# Reading side chains at a minibinder's interface with Cupin

The target, Cupin: MAKNQTRRDFFLTAPLAAAATLSLSEHTLFASTGATQATDAPAAGQFQLFTADTLQGYIKSLQAAPGNHQLSGSKTTPFTSVLTVETNKSAKEFEYHEHRDHIFQIIDGTTQYQLGGTPQNPRSTGPGEWLAPGSEGAKSVTLNKGDMLVIPRGMAHKRSTTASVTLLLISIQDVPPS

The starting 73-residue minibinder: GVDISELSDEELEELADELEEFLREQREKRSGSDPFARYEREFEAAGKNYKFLVAVFENADGSFRILEFTLYV

Here is the predicted structure of the unmutated complex.
């Protein structure tokens, strides 16, 4: 299959296909139309129910293959929620968000956060999005099962997980993207 | 924004290369704290300056689901 044809098809269909997926196998971008992740958001006026059994099923799958599972929300909603499992994964840089707050609930395991301080040599990666190699005066906290952490917008944060953690991340967005 | 269907094949190929390289860099550098992300990147293609804005969700297998893509001159 011609590389340019696949890439052109990707860009021409991406705004219309919520299920379009970019796979970053080592050296080549390609779209996969067979890989779907959950819906972006419920229709207006609809509710979402995740039963305990359903959530445990997602957690079990994530514990077998660490990563992220979207529960609710998208670019157009005032919030997002995600289940995450990490194993032996440490962030390389601090990050902060001008337009997003974070609420973490630790479901299982342990992780560590460095929080606050004055970001050193920050650089923007997008509107209101920042990375910094360091943050002077940041404090370290350890989060264990049952703990909850609230990180307000603008606060630098960096997560490091030496063994494993299962967590729920709820993020509140100042203004949904159009 | 720029209508992507109006790009030449050369511009489209350079956009695709730039987007792939950028997202790979972000995956390698990311803190990993929020799989929803919005990025923007300025780049040059076929002698013209462009900027893209992309919103993504990072799947468990390391692939990105594109939620929004916008191109500007």
């Amino acid at each position: 299959m011609a590389k340019n044809q696949t890439r052109r098809d990707f860009f021409l269909t991406a705004p219309l296909a919520a299920a379009a997926t970019l796979s970053l196998s080592e050296h080549t971008l390609f779209a996969s139309t067979g890989a779907t992740q959950a819906t972006d958001a419920p229709a207006a006026g609809q509710f979402q129910l995740f039963t305990a059994d359903t959530l445990q099923g997602y957690i079990k799958s994530l514990q077998a293959a660490p990563g992220n599972h979207q529960l609710s929300g998208s670019k157009t909603t005032p919030f997002t929620s995600v289940l995450t499992v990490e194993t032996n994964k440490s962030a390389k840089e601090f990050e902060y968000h001008e337009h997003r707050d974070h609420i973490f609930q630790i479901i299982d395991g342990t992780t560590q956060y460095q929080l606050g301080g004055t970001p050193q040599n920050p650089r923007s990666t997008g509107p209101g999005e920042w990375l910094a190699p360091g943050s002077e005066g940041a404090k370290s906290v350890t989060l264990n099962k049952g703990d909850m952490l609230v990180i307000p917008r603008g606060m630098a944060h960096k997560r490091s997980t030496t063994a494993s953690v299962t967590l729920l991340l709820i993020s509140i967005q100042d203004v949904p993207p159009s | 924004g720029v209508d992507i269907s109006e790009l030449s094949d050369e511009e489209l190929e350079e956009l695709a290369d730039e987007l792939e390289e950028f997202l790979r860099e972000q995956r390698e550098k990311r803190s990993g704290s929020d799989p929803f992300a919005r990025y923007e990147r300025e780049f040059e293609a076929a002698g013209k300056n462009y900027k893209f804005l992309v919103a993504v969700f990072e799947n468990a297998d390391g692939s990105f689901r594109i939620l929004e893509f916008t191109l500007y001159v």

The binder's helix lies against target R7, R8, F11 and L22. The following loop reaches target E95, R100 and H102, while its strands meet target Q70, K75, V82 and T125. Residues not identified as the target's belong to the binder.

Every structure and binding outcome here is computed rather than measured. Each mutant is made from, and compared with, the working design, meaning the best so far.

## L15Y and E28M

Problem: In the helix, L15 rests on target F11 and E28 grazes target K92. True or false: L15Y with E28M strengthens predicted binding.

Solution: False; predicted binding gets weaker, and we keep the starting design. The mutant has no reliable placement. Tyrosine may be too bulky beside target F11, though either substitution could be responsible.

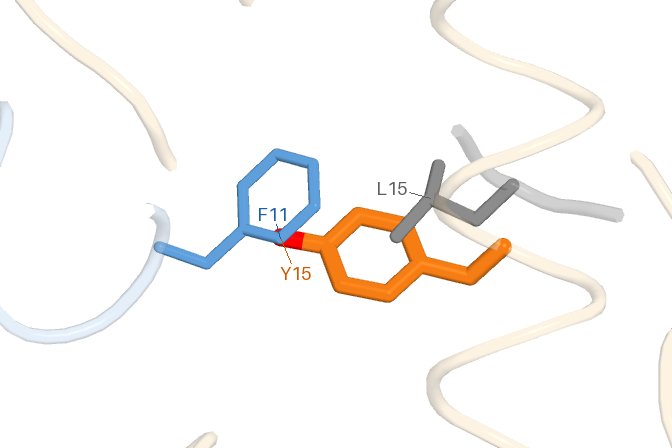
L15Y beside target F11, with the old side chain gray, the new one orange and target residues blue. Throughout, dashed lines are the polar contacts of just the one model drawn; a bond that most other predictions lack is treated as absent in the text.

## S31D, A60G and S63N

Problem: Loop residue S31 brushes target A91. On the strands, A60 contacts target G67 and S63 skims target T21 through S23. How does predicted affinity change with S31D, A60G and S63N?

Solution: Predicted affinity rises, and all three carry forward. D31 forms a salt bridge with target K89, G60 makes only glancing contact, and N63 has no steady partner. N59 gains a backbone hydrogen bond with target N68. Both the charge pair and glycine's flexibility may contribute.

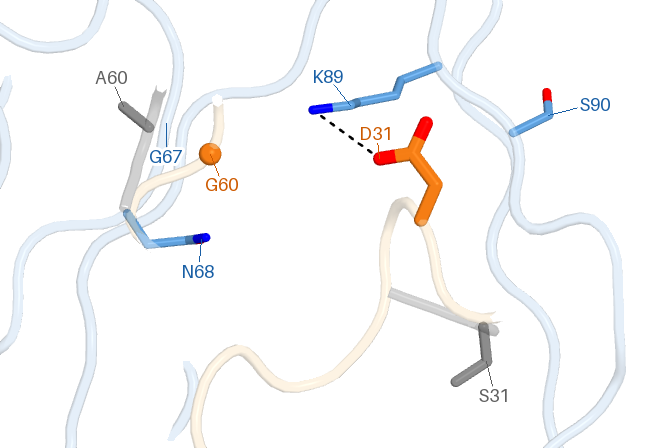
S31D and A60G with target G67, N68, K89 and S90.

## A16I and R65A

Problem: Helix residue A16 touches target R7 and F11, while strand residue R65 contacts target A38 and hydrogen-bonds to target Q70. Is it correct to say that the A16I, R65A mutant outperforms the working design in predicted binding?

Solution: Correct; it is predicted to do far better and becomes the working design. I16 lies against target R7, A65 just reaches target A20 and T21, and L19 moves from target F11 to target L22. Shedding the long arginine or enlarging position 16 may help the binder settle.

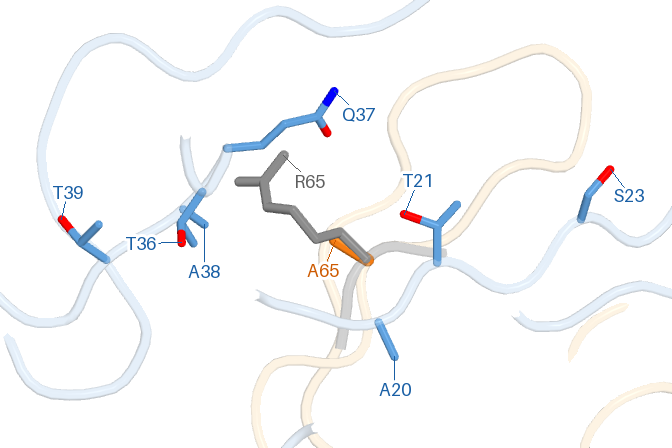
R65A near target A20, T21 and A38.

## I4S, E68I and F69R

Problem: Loop residue I4 contacts target F11 and L12. On the third strand, E68 meets target K75 and F69 meets target F11. In the model, do I4S, E68I and F69R tighten or loosen the complex?

Solution: They loosen the modelled complex greatly and are dropped. No convincing arrangement emerges. Plausibly, target F11 loses two hydrophobic partners while target K75 loses a complementary charge.

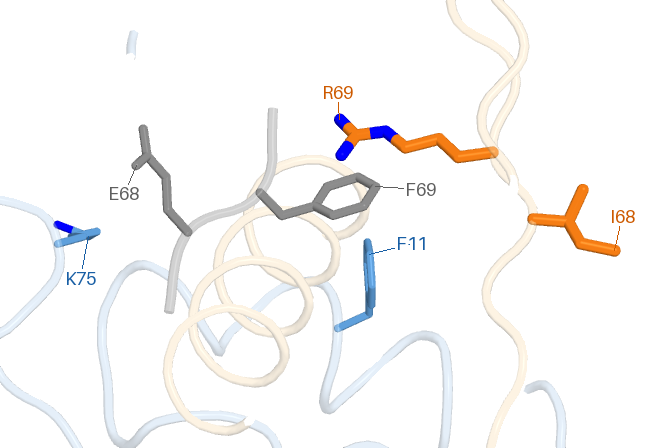
E68I and F69R with target F11 and K75.

## L12N, R38Y and F57S

Problem: Helix residue L12 leans on target R8. On the strands, R38 grazes the target around P127, and F57 covers target N68, Q70 and V82. If L12N, R38Y and F57S were the only differences, would predicted binding remain the same?

Solution: No, predicted binding would decrease sharply, so the working design stands. The mutant's contacts are uncertain, but small polar residues at 12 and 57 probably sacrifice packing.

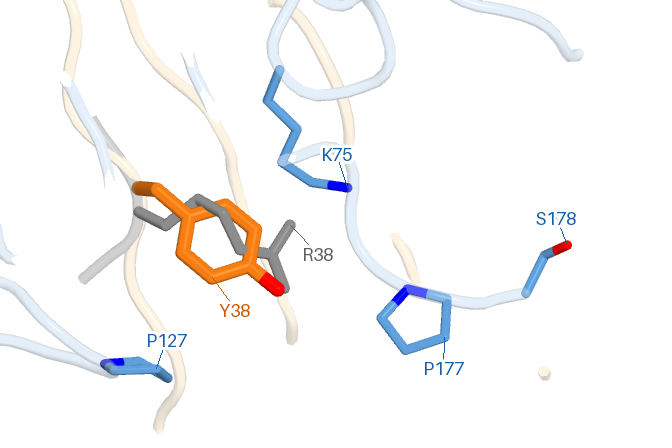
R38Y near target K75, P127 and P177.

## Q26R, R38K and E68K

Problem: Helix residue Q26 touches target T125, R38 brushes target K75, and E68 rests against that same lysine. True or false: Q26R, R38K and E68K strengthen predicted binding.

Solution: False; predicted binding gets much weaker, and none is kept. With no dependable pose, we can only suspect that the added positive charge repels target K75.

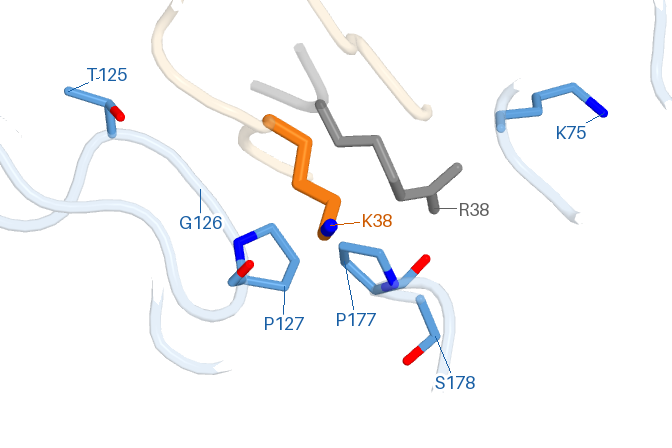
R38K with target K75, T125 and P127.

## D34E and E40D

Problem: Loop residue D34 forms a salt bridge with target R100 and touches target H102. Strand residue E40 pairs its backbone with target T125 and contacts target G126 and P127. What happens to predicted affinity with D34E and E40D?

Solution: Predicted affinity falls steeply, and we discard the pair. The binder cannot be placed with confidence. Both charges are preserved, which suggests that side-chain length or backbone preference matters at one or both positions.

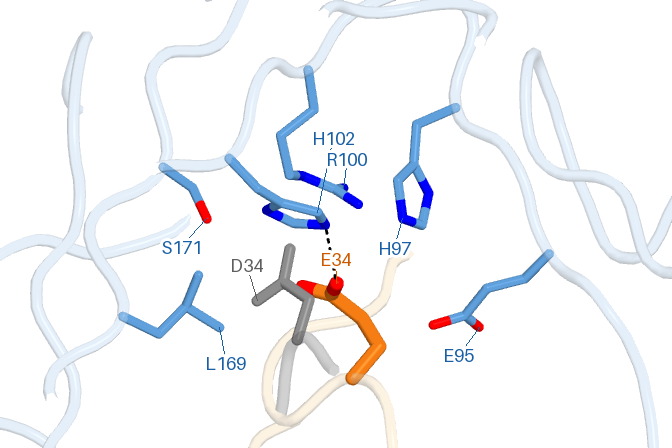
D34E among target H97, R100 and H102.

## E58R and L67R

Problem: On the strands, E58 makes a backbone hydrogen bond to target N68, and L67 contacts target A38 and K75. Is it correct to expect the E58R, L67R mutant to outperform the working design?

Solution: Incorrect; it is predicted to underperform badly and is set aside. Its position is unresolved, but arginine at 67 may bring unwelcome bulk and charge beside target K75.

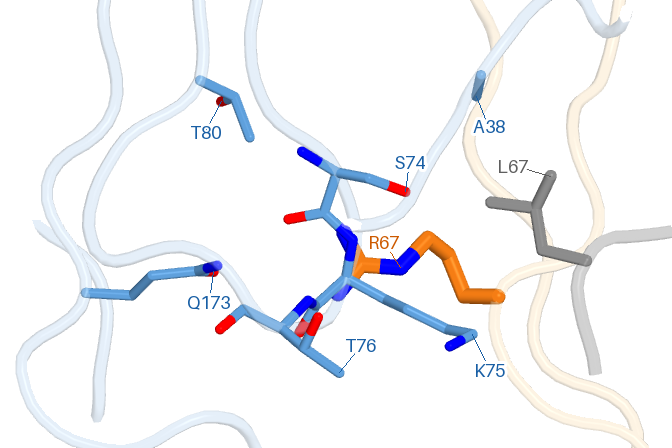
L67R near target A38, S74 and K75.

## R27A and R38Y

Problem: Helix residue R27 lightly touches target L24 and K89, while strand residue R38 skims target K75, T125 through P127, and E129. Do R27A and R38Y tighten or loosen the modelled complex?

Solution: They tighten it in the model, and both join the working design. Y38 sits against target P127 and P176, A27 has no lasting contact, and R24 gains a hydrogen bond to the backbone of target L24. Aromatic rings pack well on proline, a plausible benefit here. R38Y also appears in the losing mutant with L12N and F57S, so its companions evidently matter.

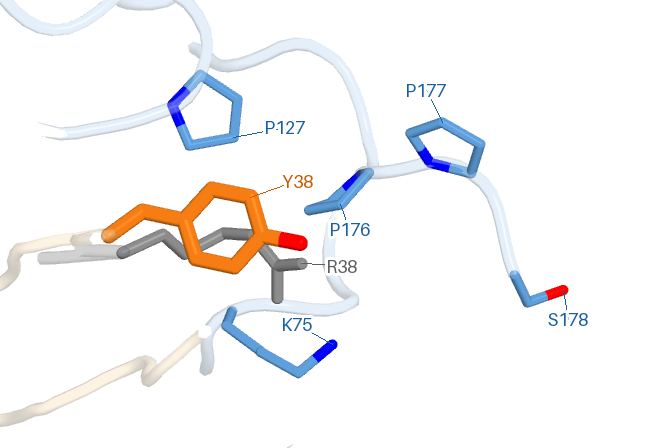
R38Y beside target P127, P176 and P177.

## I16E, E40W and G62I

Problem: I16 contacts target R7 and L29. E40 shares a backbone hydrogen bond with target T125, as loop residue G62 does with target L24. With only I16E, E40W and G62I changed, would predicted binding remain the same?

Solution: No, it is predicted to decrease greatly, and we keep none. No trustworthy pose results. Glutamate may forfeit helix packing, tryptophan may crowd its neighbors, and isoleucine may resist a turn that glycine allows.

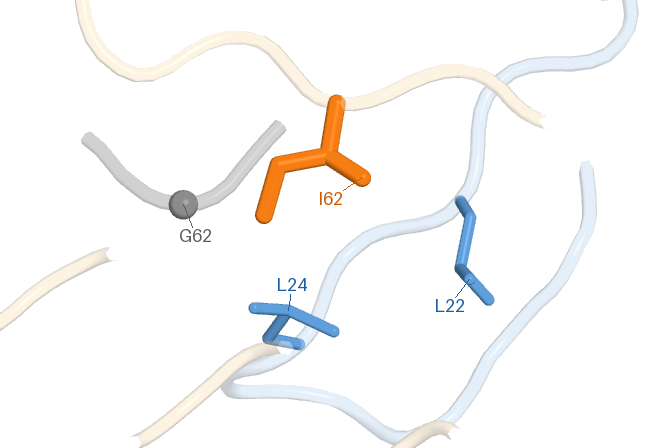
G62I with target L22 and L24.

## F57I, F64Y and A65I

Problem: On the strands, F57 covers target N68, Q70 and V82, F64 meets target L22 and L24, and A65 grazes target A20 and T21. True or false: F57I, F64Y and A65I strengthen predicted binding.

Solution: False; predicted binding is far weaker, so the working design stays. I57 retains only target Q70, Y64 preserves the old contacts, and I65 reaches target A19. D31 loses its salt bridge with target K89. Losing the ring at 57 may be costly, consistent with the mutant containing F57S.

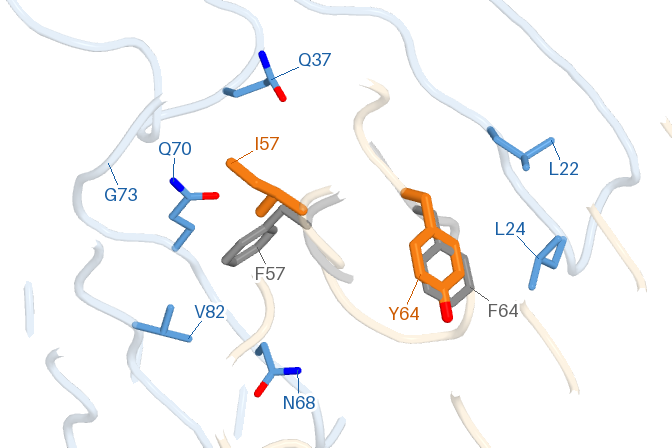
F64Y and F57I with target L22, L24, N68, Q70 and V82.

## K29R and R30T

Problem: At the helix's end, K29 forms a salt bridge with target E93 and sits near the like-charged target R123. R30 pairs with target E95. How do K29R and R30T change predicted affinity?

Solution: Predicted affinity falls, and neither is retained. R29 keeps most of lysine's contacts, but T30 only brushes target E95, and G32 loses its hydrogen bond to target R159. These losses may outweigh D34's new hydrogen bonds to target H97 and H102.

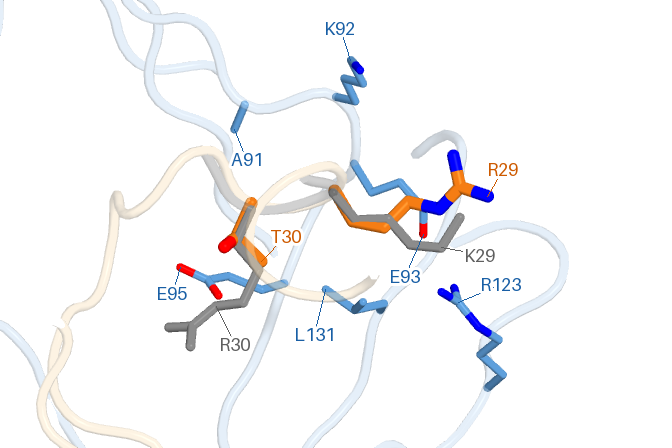
K29R and R30T near target E93, E95 and R123.

## E13M, F36V and E58I

Problem: Helix residue E13 skims target N4 and R7. Strand residue F36 nestles among target Q70, S74, T80 and V82, and E58's backbone bonds to target N68. Is it correct that E13M, F36V and E58I improve predicted binding?

Solution: Incorrect; the mutant underperforms by a wide predicted margin and is dropped. The binder shifts, with M13 on target R8, V36 scarcely reaching target Q70, and I58 lacking a steady partner. Valine is probably too small to replace the ring.

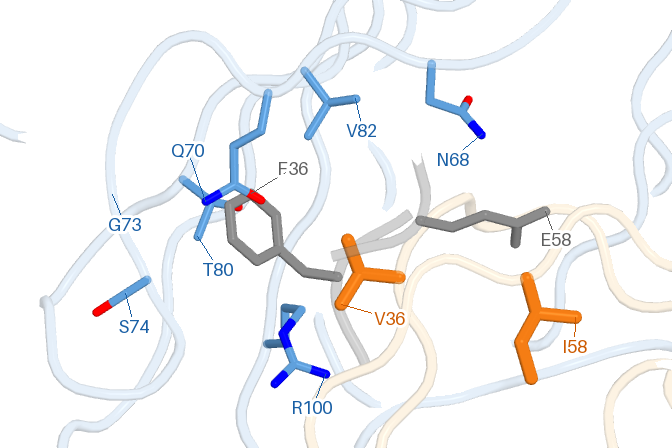
F36V and E58I with target N68, Q70, T80 and V82.

## D9H, Y39N and F64Q

Problem: Helix residue D9 forms a salt bridge with target R8. On the strands, Y39 rests on target T125 and F64 on target L24. Do D9H, Y39N and F64Q tighten or loosen the modelled complex?

Solution: They loosen it severely in the model and are left behind. The new contacts cannot be read reliably, but giving up a charge pair and two aromatic surfaces is a likely cause.

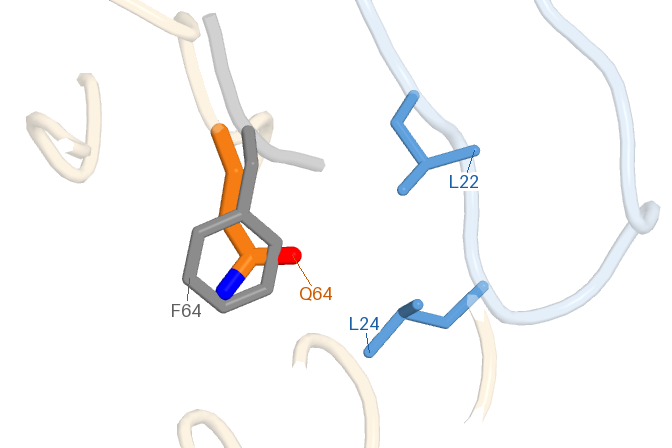
F64Q beside target L22 and L24.

## R24Q, R30H and E40K

Problem: Helix residue R24 hydrogen-bonds to target L24, R30 pairs with target E95, and E40 meets target T125 and P127. If R24Q, R30H and E40K were the only differences, would predicted binding remain the same?

Solution: No, predicted binding would decrease substantially, and the working design holds. Q24 merely grazes target L24, H30 has no stable contact, and K40 keeps the backbone bond to target T125. K29 loses its backbone bonds to target K92 and E93. Shorter side chains at 24 and 30 may leave the helix poorly anchored.

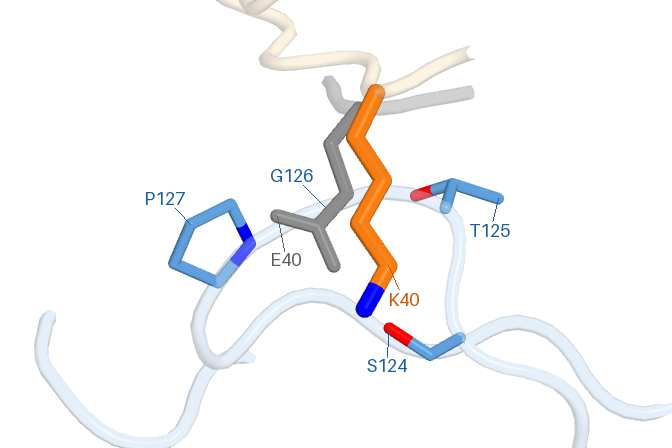
E40K with target T125, G126 and P127.

## What this target wants

The best design carries A16I, R27A, S31D, R38Y, A60G, S63N and R65A, and is predicted to bind far better than the start: GVDISELSDEELEELIDELEEFLREQAEKRDGSDPFAYYEREFEAAGKNYKFLVAVFENGDGNFAILEFTLYV

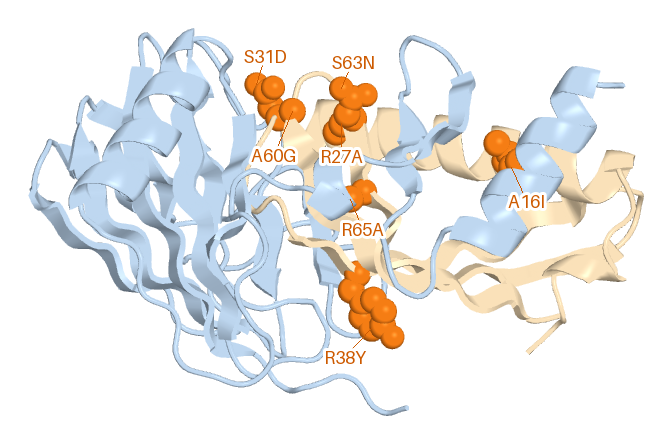
The final complex, with the target pale blue, the binder pale orange and side chains that differ from the start as orange spheres.

This interface is modelled with confidence, but substitutions always come in groups, so individual preferences remain inferences.

The predictions favor hydrophobic residues at 4, 12 and 69 around target F11, and isoleucine at 16. They favor aromatic rings at 36 and 57 over target Q70 and V82, at 38 against target P127 and P176, and at 64 against target L24.

The favored charges are acids at 9, 31 and 34, facing target R8, K89 and R100 respectively, and arginine at 30, facing target E95. Small residues at 60, 62 and 65 accompany backbone pairing with target N68, L24 and L22.

The predictions argue against shrinking the aromatic anchors, putting polar residues around target F11, or adding positive charge near target K75. Even swaps that preserve charge, as at 34 and 40, deserve caution.